Edits to a minibinder against a Porphyromonadaceae flavodoxin-like protein

Target, a flavodoxin-like protein from Porphyromonadaceae (possibly a single domain of it): MKVLVIYSHTYHEKSYAGKAILEVLKAQPNVEIRNLEELYPDLNKIDIAAEQEALVGADVIIFHHPVFWFSVPAAMKRYLDQVFQYGFAYGTGGDKLKGKKFIHSYTTGSGAATFEDSEFSSALSLPLKCTAAYTQMDYVGAFPLYGQLSLTNPNVAQEAREHAEKLVSLLKTL

Starting design, a 63-residue minibinder: MTPEAAMIDTKGMSEPQRFKKLLGMVRGMDESEVEPIVEDLAAKLGITPEEFKRRVRAYIAAQ

This is the structural model for those sequences.
């Protein structure tokens, strides 16, 4: 089973959570990580063919990102816009993602209580759930890690490592 | 210095007043947005960002 992680964080080097999560995932022999801001500091130069080849070769696709304005960072949105093309991801002949498992992993600065009983919780997960359905992927689920703000939470790195270990355990059930 | 740090670093605010304003200001921000603000505020005080965060966490615990 081959796992592809599409990772995006505009300021990865300032993210305790992002660094801790990638450290755990990089240790797994069947996981390939594509850090979008690292690969494409110029978002006009996304190598669409290379990204599509990586997607085709994967059995499980994980999107991991912080929440920016209830959504993905700009690089991940650009990746979706340019890589998930007609005739590849959808449309006529666009079945290249069909049957692949899709995991949505994300972090928030605010704690879980901010999202409880609010429309914010659906705003965080629905766009990629709909994307997975439209591209015929098997949507496994959304896996949030809340409260990842070192100003208020002294345990960010530990919680992030535990989150990544839970993702690794989930992969073993697929 | 970030505009956010400048708004908090005003003459006449006590430390608890600054921390309360900071916590309200950063609500909903990502770590990458907050860290530069913390760095600026810590530098102004002559302490490390980790010491600054420790003081803020102590303030939260006392509330």
């Amino acid at each position: 089973m081959k796992v592809l992680v599409i990772y995006s964080h505009t300021y990865h080097e300032k993210s305790y959570a992002g660094k801790a999560i990638l450290e755990v995932l990089k240790a797994q022999p069947n996981v390939e990580i594509r850090n979008l801001e690292e690969l494409y500091p110029d978002l006009n130069k996304i190598d669409i063919a290379a990204e599509q080849e990586a997607l085709v070769g994967a059995d499980v696709i994980i999107f991991h990102h912080p929440v920016f304005w209830f959504s993905v960072p700009a690089a991940m949105k650009r990746y979706l816009d340019q890589v998930f093309q007609y005739g590849f991801a959808y449309g006529t002949g666009g079945d290249k993602l069909k049957g692949k498992k899709f995991i949505h992993s994300y972090t928030t600065g605010s704690g879980a209580a901010t999202f409880e009983d609010s429309e914010f919780s659906s705003a965080l997960s629905l766009p990629l759930k709909c994307t997975a359905a439209y591209t015929q992927m098997d949507y496994v689920g959304a896996f949030p890690l809340y409260g990842q703000l070192s100003l208020t939470n002294p345990n960010v790195a530990q919680e992030a490592r535990e989150h990544a270990e839970k993702l690794v355990s989930l992969l073993k059930t697929l | 210095m970030t505009p956010e740090a400048a708004m908090i670093d005003t003459k006449g605010m006590s430390e608890p007043q600054r921390f309360k304003k900071l916590l309200g200001m950063v609500r909903g921000m990502d770590e990458s947005e907050v860290e530069p603000i913390v760095e600026d505020l810590a530098a102004k005080l002559g302490i490390t960002p980790e010491e600054f965060k420790r003081r803020v966490r102590a303030y939260i615990a006392a509330q």

The site consisted mostly of target loops. Target Leu151 was surrounded by binder Leu22, Val34, Phe52, Lys53 and Val56, while neighboring Ser150 formed hydrogen bonds with binder Glu31, Glu35, Lys53 and Arg57. The binder loop between helices 2 and 3 reached target His9, Phe68 and Ser110. All structures and binding effects described here were computed, and none was measured. Each mutant was made from the incumbent, the best design up to that point, and compared with it.

1. E31L was predicted to bind much more weakly than the starting design. Binder Glu31, in helix 3, had lain against target Tyr16, Leu149 and Ser150 and hydrogen-bonded to Ser150, including its backbone. With leucine, the binder could not be placed reliably on the target. A hydrocarbon side chain cannot accept hydrogen bonds, so the edit probably removed a polar anchor.

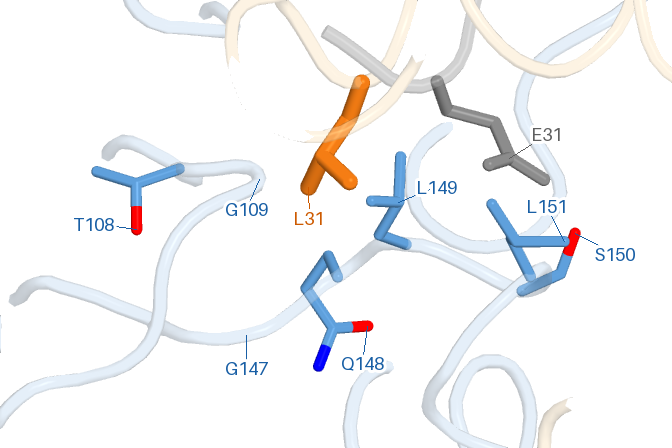
E31L laid onto the earlier pose near target Gln148, Leu149, Ser150 and Leu151, with the old side chain in gray, the new one in orange and target residues in blue. Dashes in these pictures mark polar contacts in a single prediction; the text counts only contacts that most of the models share.

2. G28F was expected to enhance affinity, and it became the incumbent. Gly28, in the binder loop, had offered only a backbone hydrogen bond to target Ser110. Phenylalanine settled against target Phe70, Thr114, Phe115 and Phe120, while the backbone bond to Ser110 passed to binder Arg27. The gain plausibly came from covering an aromatic patch that glycine had no side chain to reach.

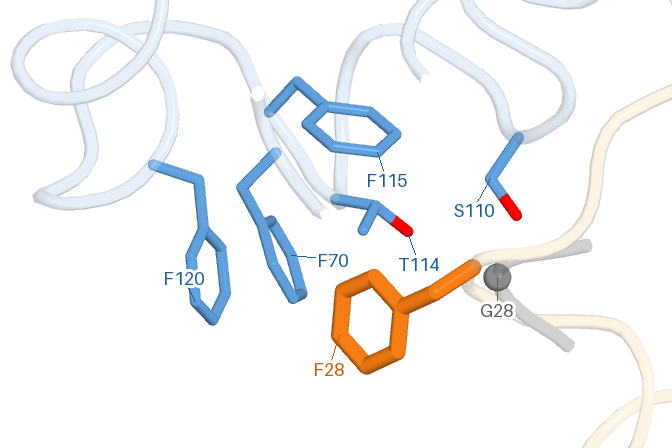
G28F with target Phe70, Ser110, Thr114, Phe115 and Phe120.

3. V34W greatly reduced predicted affinity and was set aside. Binder Val34, in helix 3, had rested on target Leu149 and Leu151, whereas the mutant yielded no dependable model of the complex. Tryptophan is also hydrophobic, so the likely problem was too much bulk in a space suited to valine.

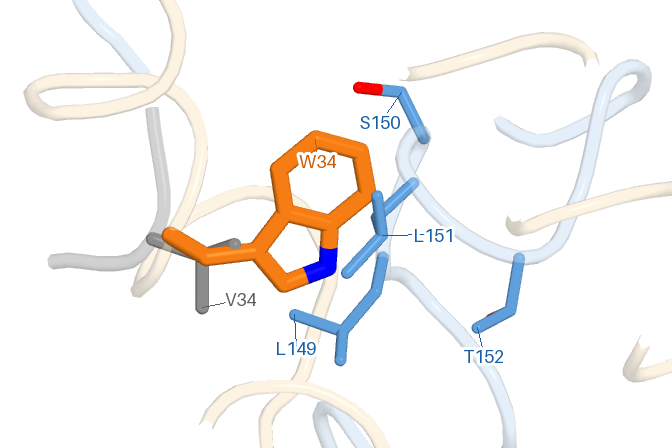
V34W laid onto the earlier pose beside target Leu149, Ser150, Leu151 and Thr152.

4. With S32W, the design was predicted to bind more weakly, and the incumbent stayed. Binder Ser32, in helix 3, had touched target Tyr11. Tryptophan kept that contact and reached target Lys14, but binder Phe28 lost touch with target Phe70, Phe115 and Phe120. The added packing apparently did not repay the disturbance at the aromatic patch.

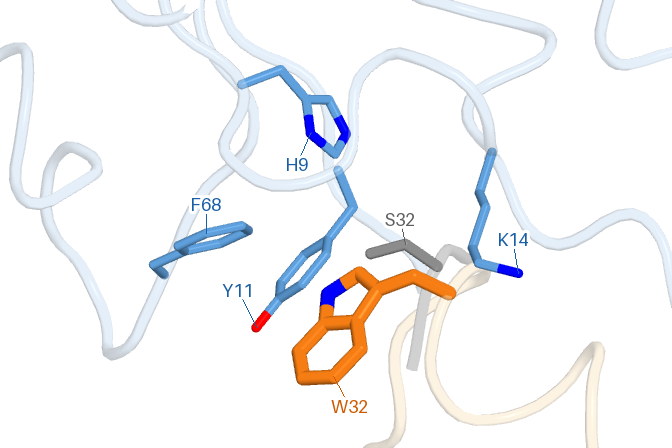
S32W with target His9, Tyr11, Lys14 and Phe68.

5. E31D was predicted to bind more tightly and was carried forward alongside G28F. Aspartate preserved the hydrogen bonding to target Ser150 and its backbone, and traded contact with target Tyr16 for Gln148. Along helix 3, binder Ser32 now met target Lys14, Glu33 met Tyr11, and Glu35 hydrogen-bonded to Tyr16. Together with E31L, this suggested that the position needed a hydrogen-bond acceptor, and that a shorter one let the helix sit closer.

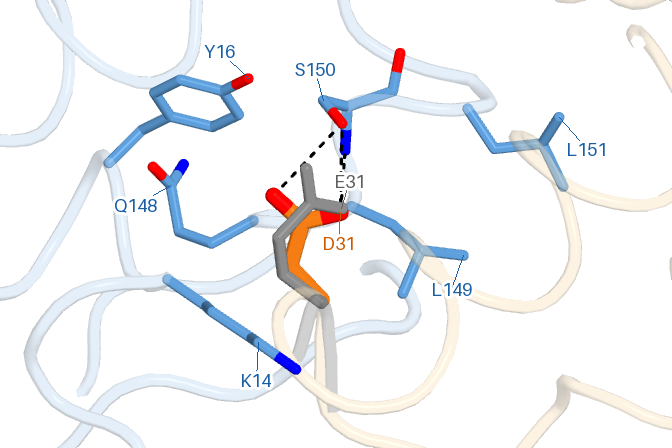
E31D with target Lys14, Tyr16, Gln148, Leu149 and Ser150.

6. A large drop in affinity was expected for V38H, which was not kept. Binder Val38, in helix 3, lay against target Leu151 in the incumbent. Histidine did so too, although binder Glu33 lost target Tyr11. The contacts explained little, but a polar ring may have been a poor fit in the nonpolar lining around Leu151.

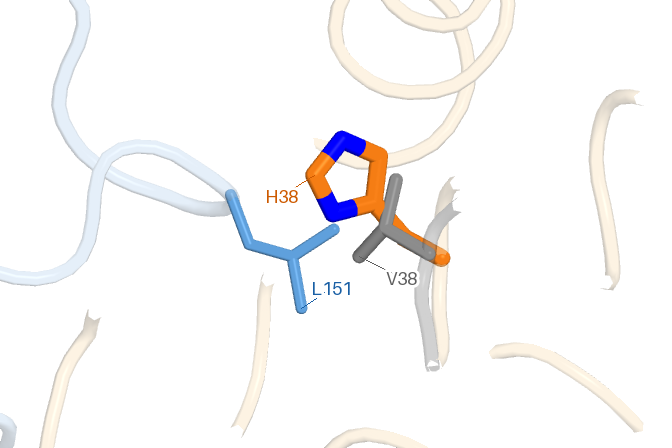
V38H beside target Leu151.

7. F28R was predicted to bind far more weakly, so phenylalanine remained. The ring of binder Phe28 had covered target Phe70, Thr114, Phe115 and Phe120, and with arginine no bound arrangement emerged with confidence. Length alone was evidently no substitute, since a flexible, charged side chain would be costly to bury among aromatic rings.

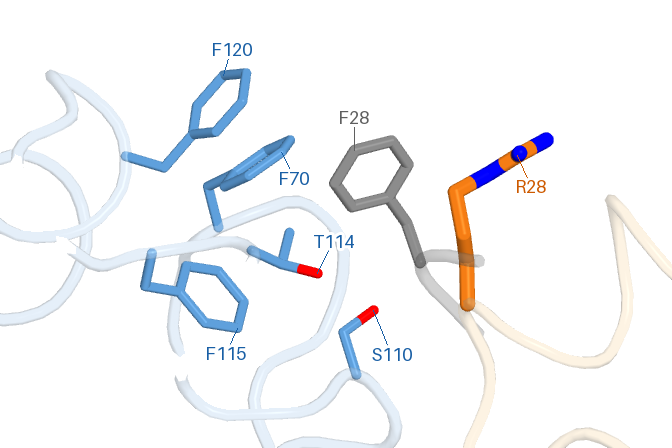
F28R with target Phe70, Thr114, Phe115 and Phe120.

8. R27Y was expected to reduce affinity sharply and was dropped. Binder Arg27, at the end of helix 2, had bonded to target Ser110 through its backbone. Tyrosine retained this and added packing and a hydrogen bond with target Thr114, and binder Asp31 gained target Tyr16. However, binder Phe28 lost target Phe120, Ser32 lost Lys14, and Glu33 lost Tyr11. The new ring may have unsettled the neighboring loop and helix.

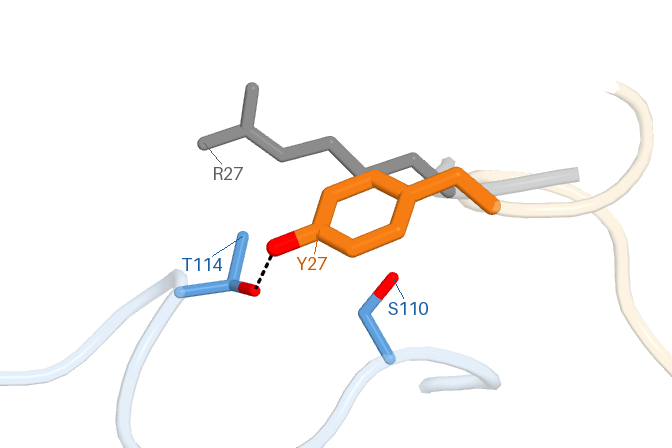
R27Y with target Ser110 and Thr114.

9. Much weaker binding was predicted for D30Y, leaving the incumbent in place. Asp30, in the binder loop, had hydrogen-bonded to target His9 and leaned on Phe68. Tyrosine gave up His9, packed against target Pro66, Val67, Phe68, Thr108 and Gly109, and bonded to the backbone of Val67 and Thr107. Binder Asp31 gained target Tyr16, but Phe28 lost Thr114 and Phe120, and Glu33 lost Tyr11. The wider reach seemingly failed to compensate for the missing His9 bond and the disturbed packing.

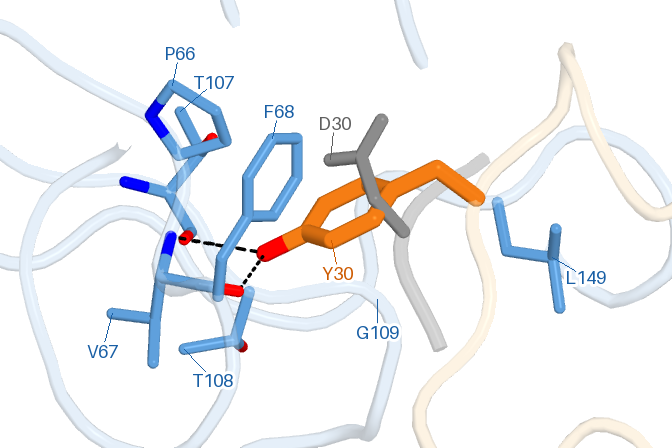
D30Y with target Pro66, Val67, Phe68, Thr107, Thr108 and Gly109.

10. D30L was also predicted to bind far more weakly and was discarded. Leucine could not reproduce the bond from binder Asp30 to target His9, and the modelled placement became uncertain. Both replacements thus pointed to a need for the small carboxylate. Aspartate just before a helix often caps it, which may also have mattered.

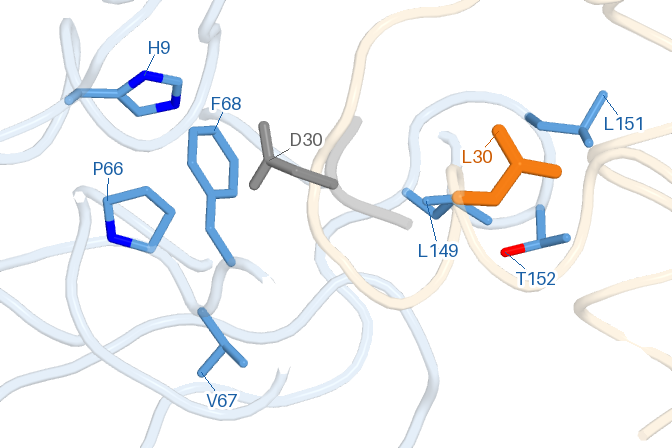
D30L laid onto the earlier pose near target His9, Pro66, Val67 and Phe68.

11. K53I lowered expected affinity substantially and was not adopted. Binder Lys53, in helix 4, had hydrogen-bonded to target Ser150 and packed against Ser150 and Leu151. Isoleucine kept only Leu151. Binder Glu35 also lost its bonds to target Tyr16 and Ser150, and Glu33 lost Tyr11. Lysine may have helped position Glu35, so its removal could have loosened a shared polar network.

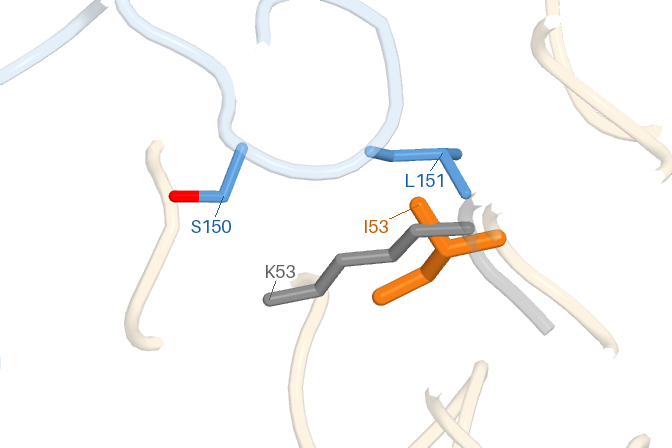
K53I with target Ser150 and Leu151.

12. E35S left predicted affinity about the same, and the incumbent was retained. Binder Glu35, in helix 3, had packed on target Tyr16 and hydrogen-bonded to Tyr16 and Ser150, whereas serine made no consistent contact. Those bonds apparently contributed little on balance, perhaps because water could satisfy the same groups.

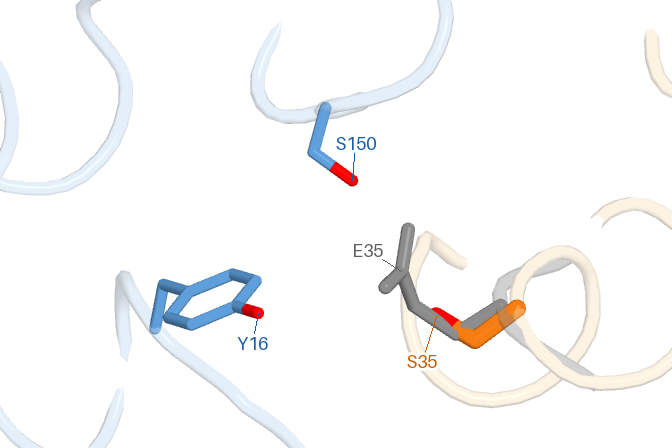
E35S with target Tyr16 and Ser150.

13. E33I was predicted to bind about as tightly as the incumbent and did not replace it. Isoleucine touched target Tyr11 just as binder Glu33 had from helix 3. This contact seemed indifferent to whether the side chain was acidic or aliphatic.

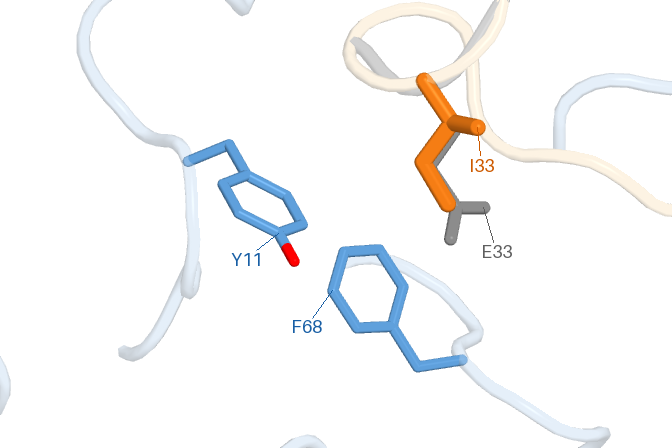
E33I with target Tyr11 and Phe68.

14. E35I was expected to enhance affinity, giving the new incumbent G28F+E31D+E35I. Isoleucine lay against target Tyr16 without the hydrogen bonds of binder Glu35, and binder Lys53 no longer contacted target Ser150. Since serine had been neutral, the gain probably came from nonpolar packing on the tyrosine ring rather than simply from removing the charge. It also suggested that the bond from Lys53 to Ser150 was dispensable in this setting.

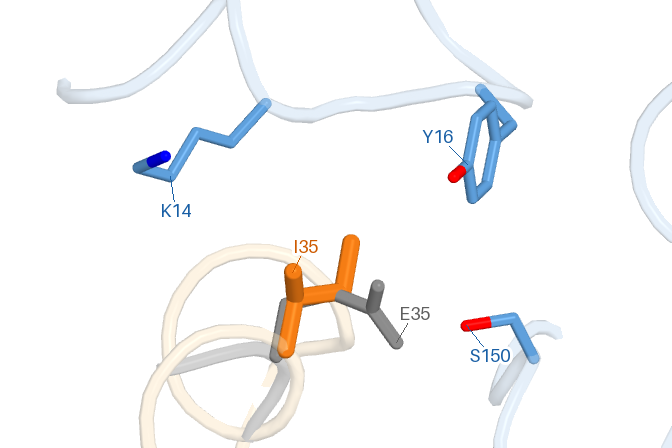
E35I with target Lys14, Tyr16 and Ser150.

15. The mutant E33H was predicted to bind more weakly and was set aside. Histidine kept the contact of binder Glu33 with target Tyr11 and added Phe68, but binder Ser32 lost target Lys14. Because isoleucine had been tolerated earlier, the ring's shape or polarity was a likelier cause than the lost charge.

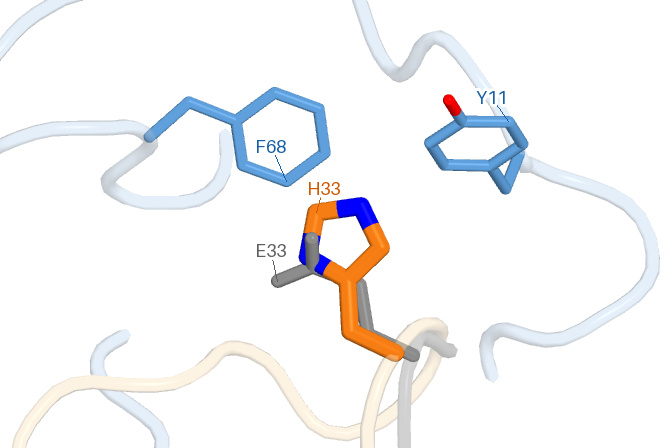
E33H with target Tyr11 and Phe68.

16. L22K was expected to reduce affinity greatly, and the incumbent held. Binder Leu22, in helix 2, had packed against target Leu151. Lysine instead met target Phe120 as the binder shifted position. Binder Phe19 picked up target Glu119 and Phe120, and Leu23 picked up Phe70, but Arg27 lost its bond to Ser110 and Phe28 lost Phe70 and Thr114. A charge in the hydrophobic lining around Leu151 probably made the original arrangement unfavorable.

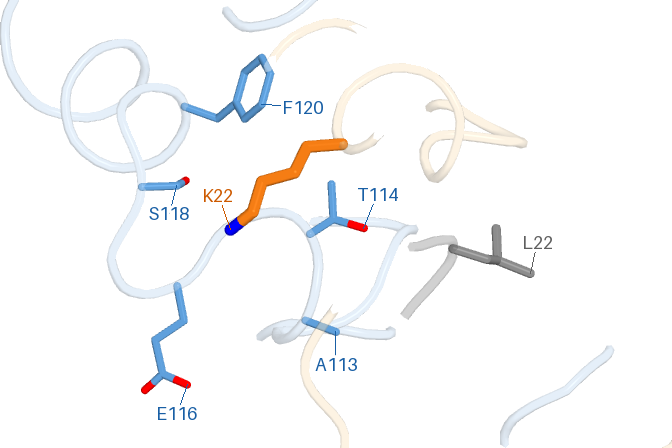
L22K, with the old binder laid onto the new pose, near target Ala113, Thr114, Glu116, Ser118 and Phe120.

17. R27Y, now in the design containing Ile35, was predicted to bind more weakly and was not kept. Tyrosine again retained the backbone bond to target Ser110 and added packing and a hydrogen bond with Thr114. This time binder Val38 lost target Leu151. The losses differed between the two backgrounds, leaving the cause unclear, but engaging Thr114 from here brought no net benefit in either.

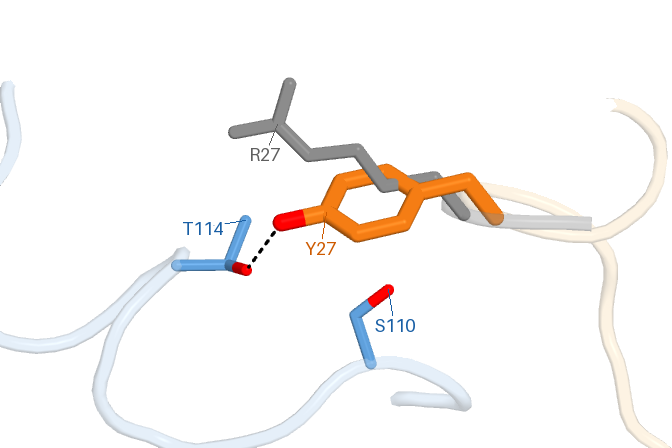
R27Y in the Ile35 background, with target Ser110 and Thr114.

The best design overall was G28F+E31D+E35I, predicted to bind far more tightly than the start and with a confidently modelled interface.

Final design: MTPEAAMIDTKGMSEPQRFKKLLGMVRFMDDSEVIPIVEDLAAKLGITPEEFKRRVRAYIAAQ

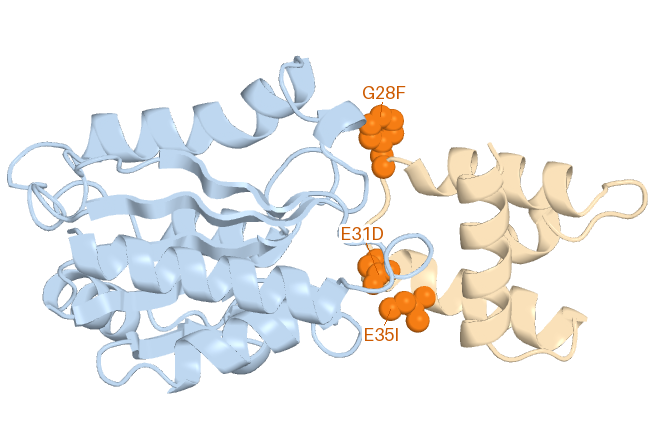
The final complex, with the target in pale blue, the binder in pale orange and the side chains changed by G28F+E31D+E35I as orange spheres.

For this target, the predictions favored a snug nonpolar lining around target Leu151, including binder Leu22, Val34 and Val38. They favored an aromatic ring at binder position 28 against target Phe70, Phe115 and Phe120, and isoleucine at 35 against target Tyr16. The preferred polar anchors were short carboxylates, with binder Asp30 bonding to target His9 and Asp31 to target Ser150. Lysine was preferred to isoleucine at binder position 53, though this was tested only alongside Glu35. Binder Phe52, Val56, Arg57 and Ile60 completed the interface along target Ser150 to Pro154 but were never varied.

The predictions argued against charged or polar side chains at binder positions 22, 28 and 38, tryptophan at 34, and hydrophobic replacements for the carboxylates at 30 and 31. Rings at 27, 30, 32 and 33 were also disfavored, as each made new contacts while the design lost others elsewhere.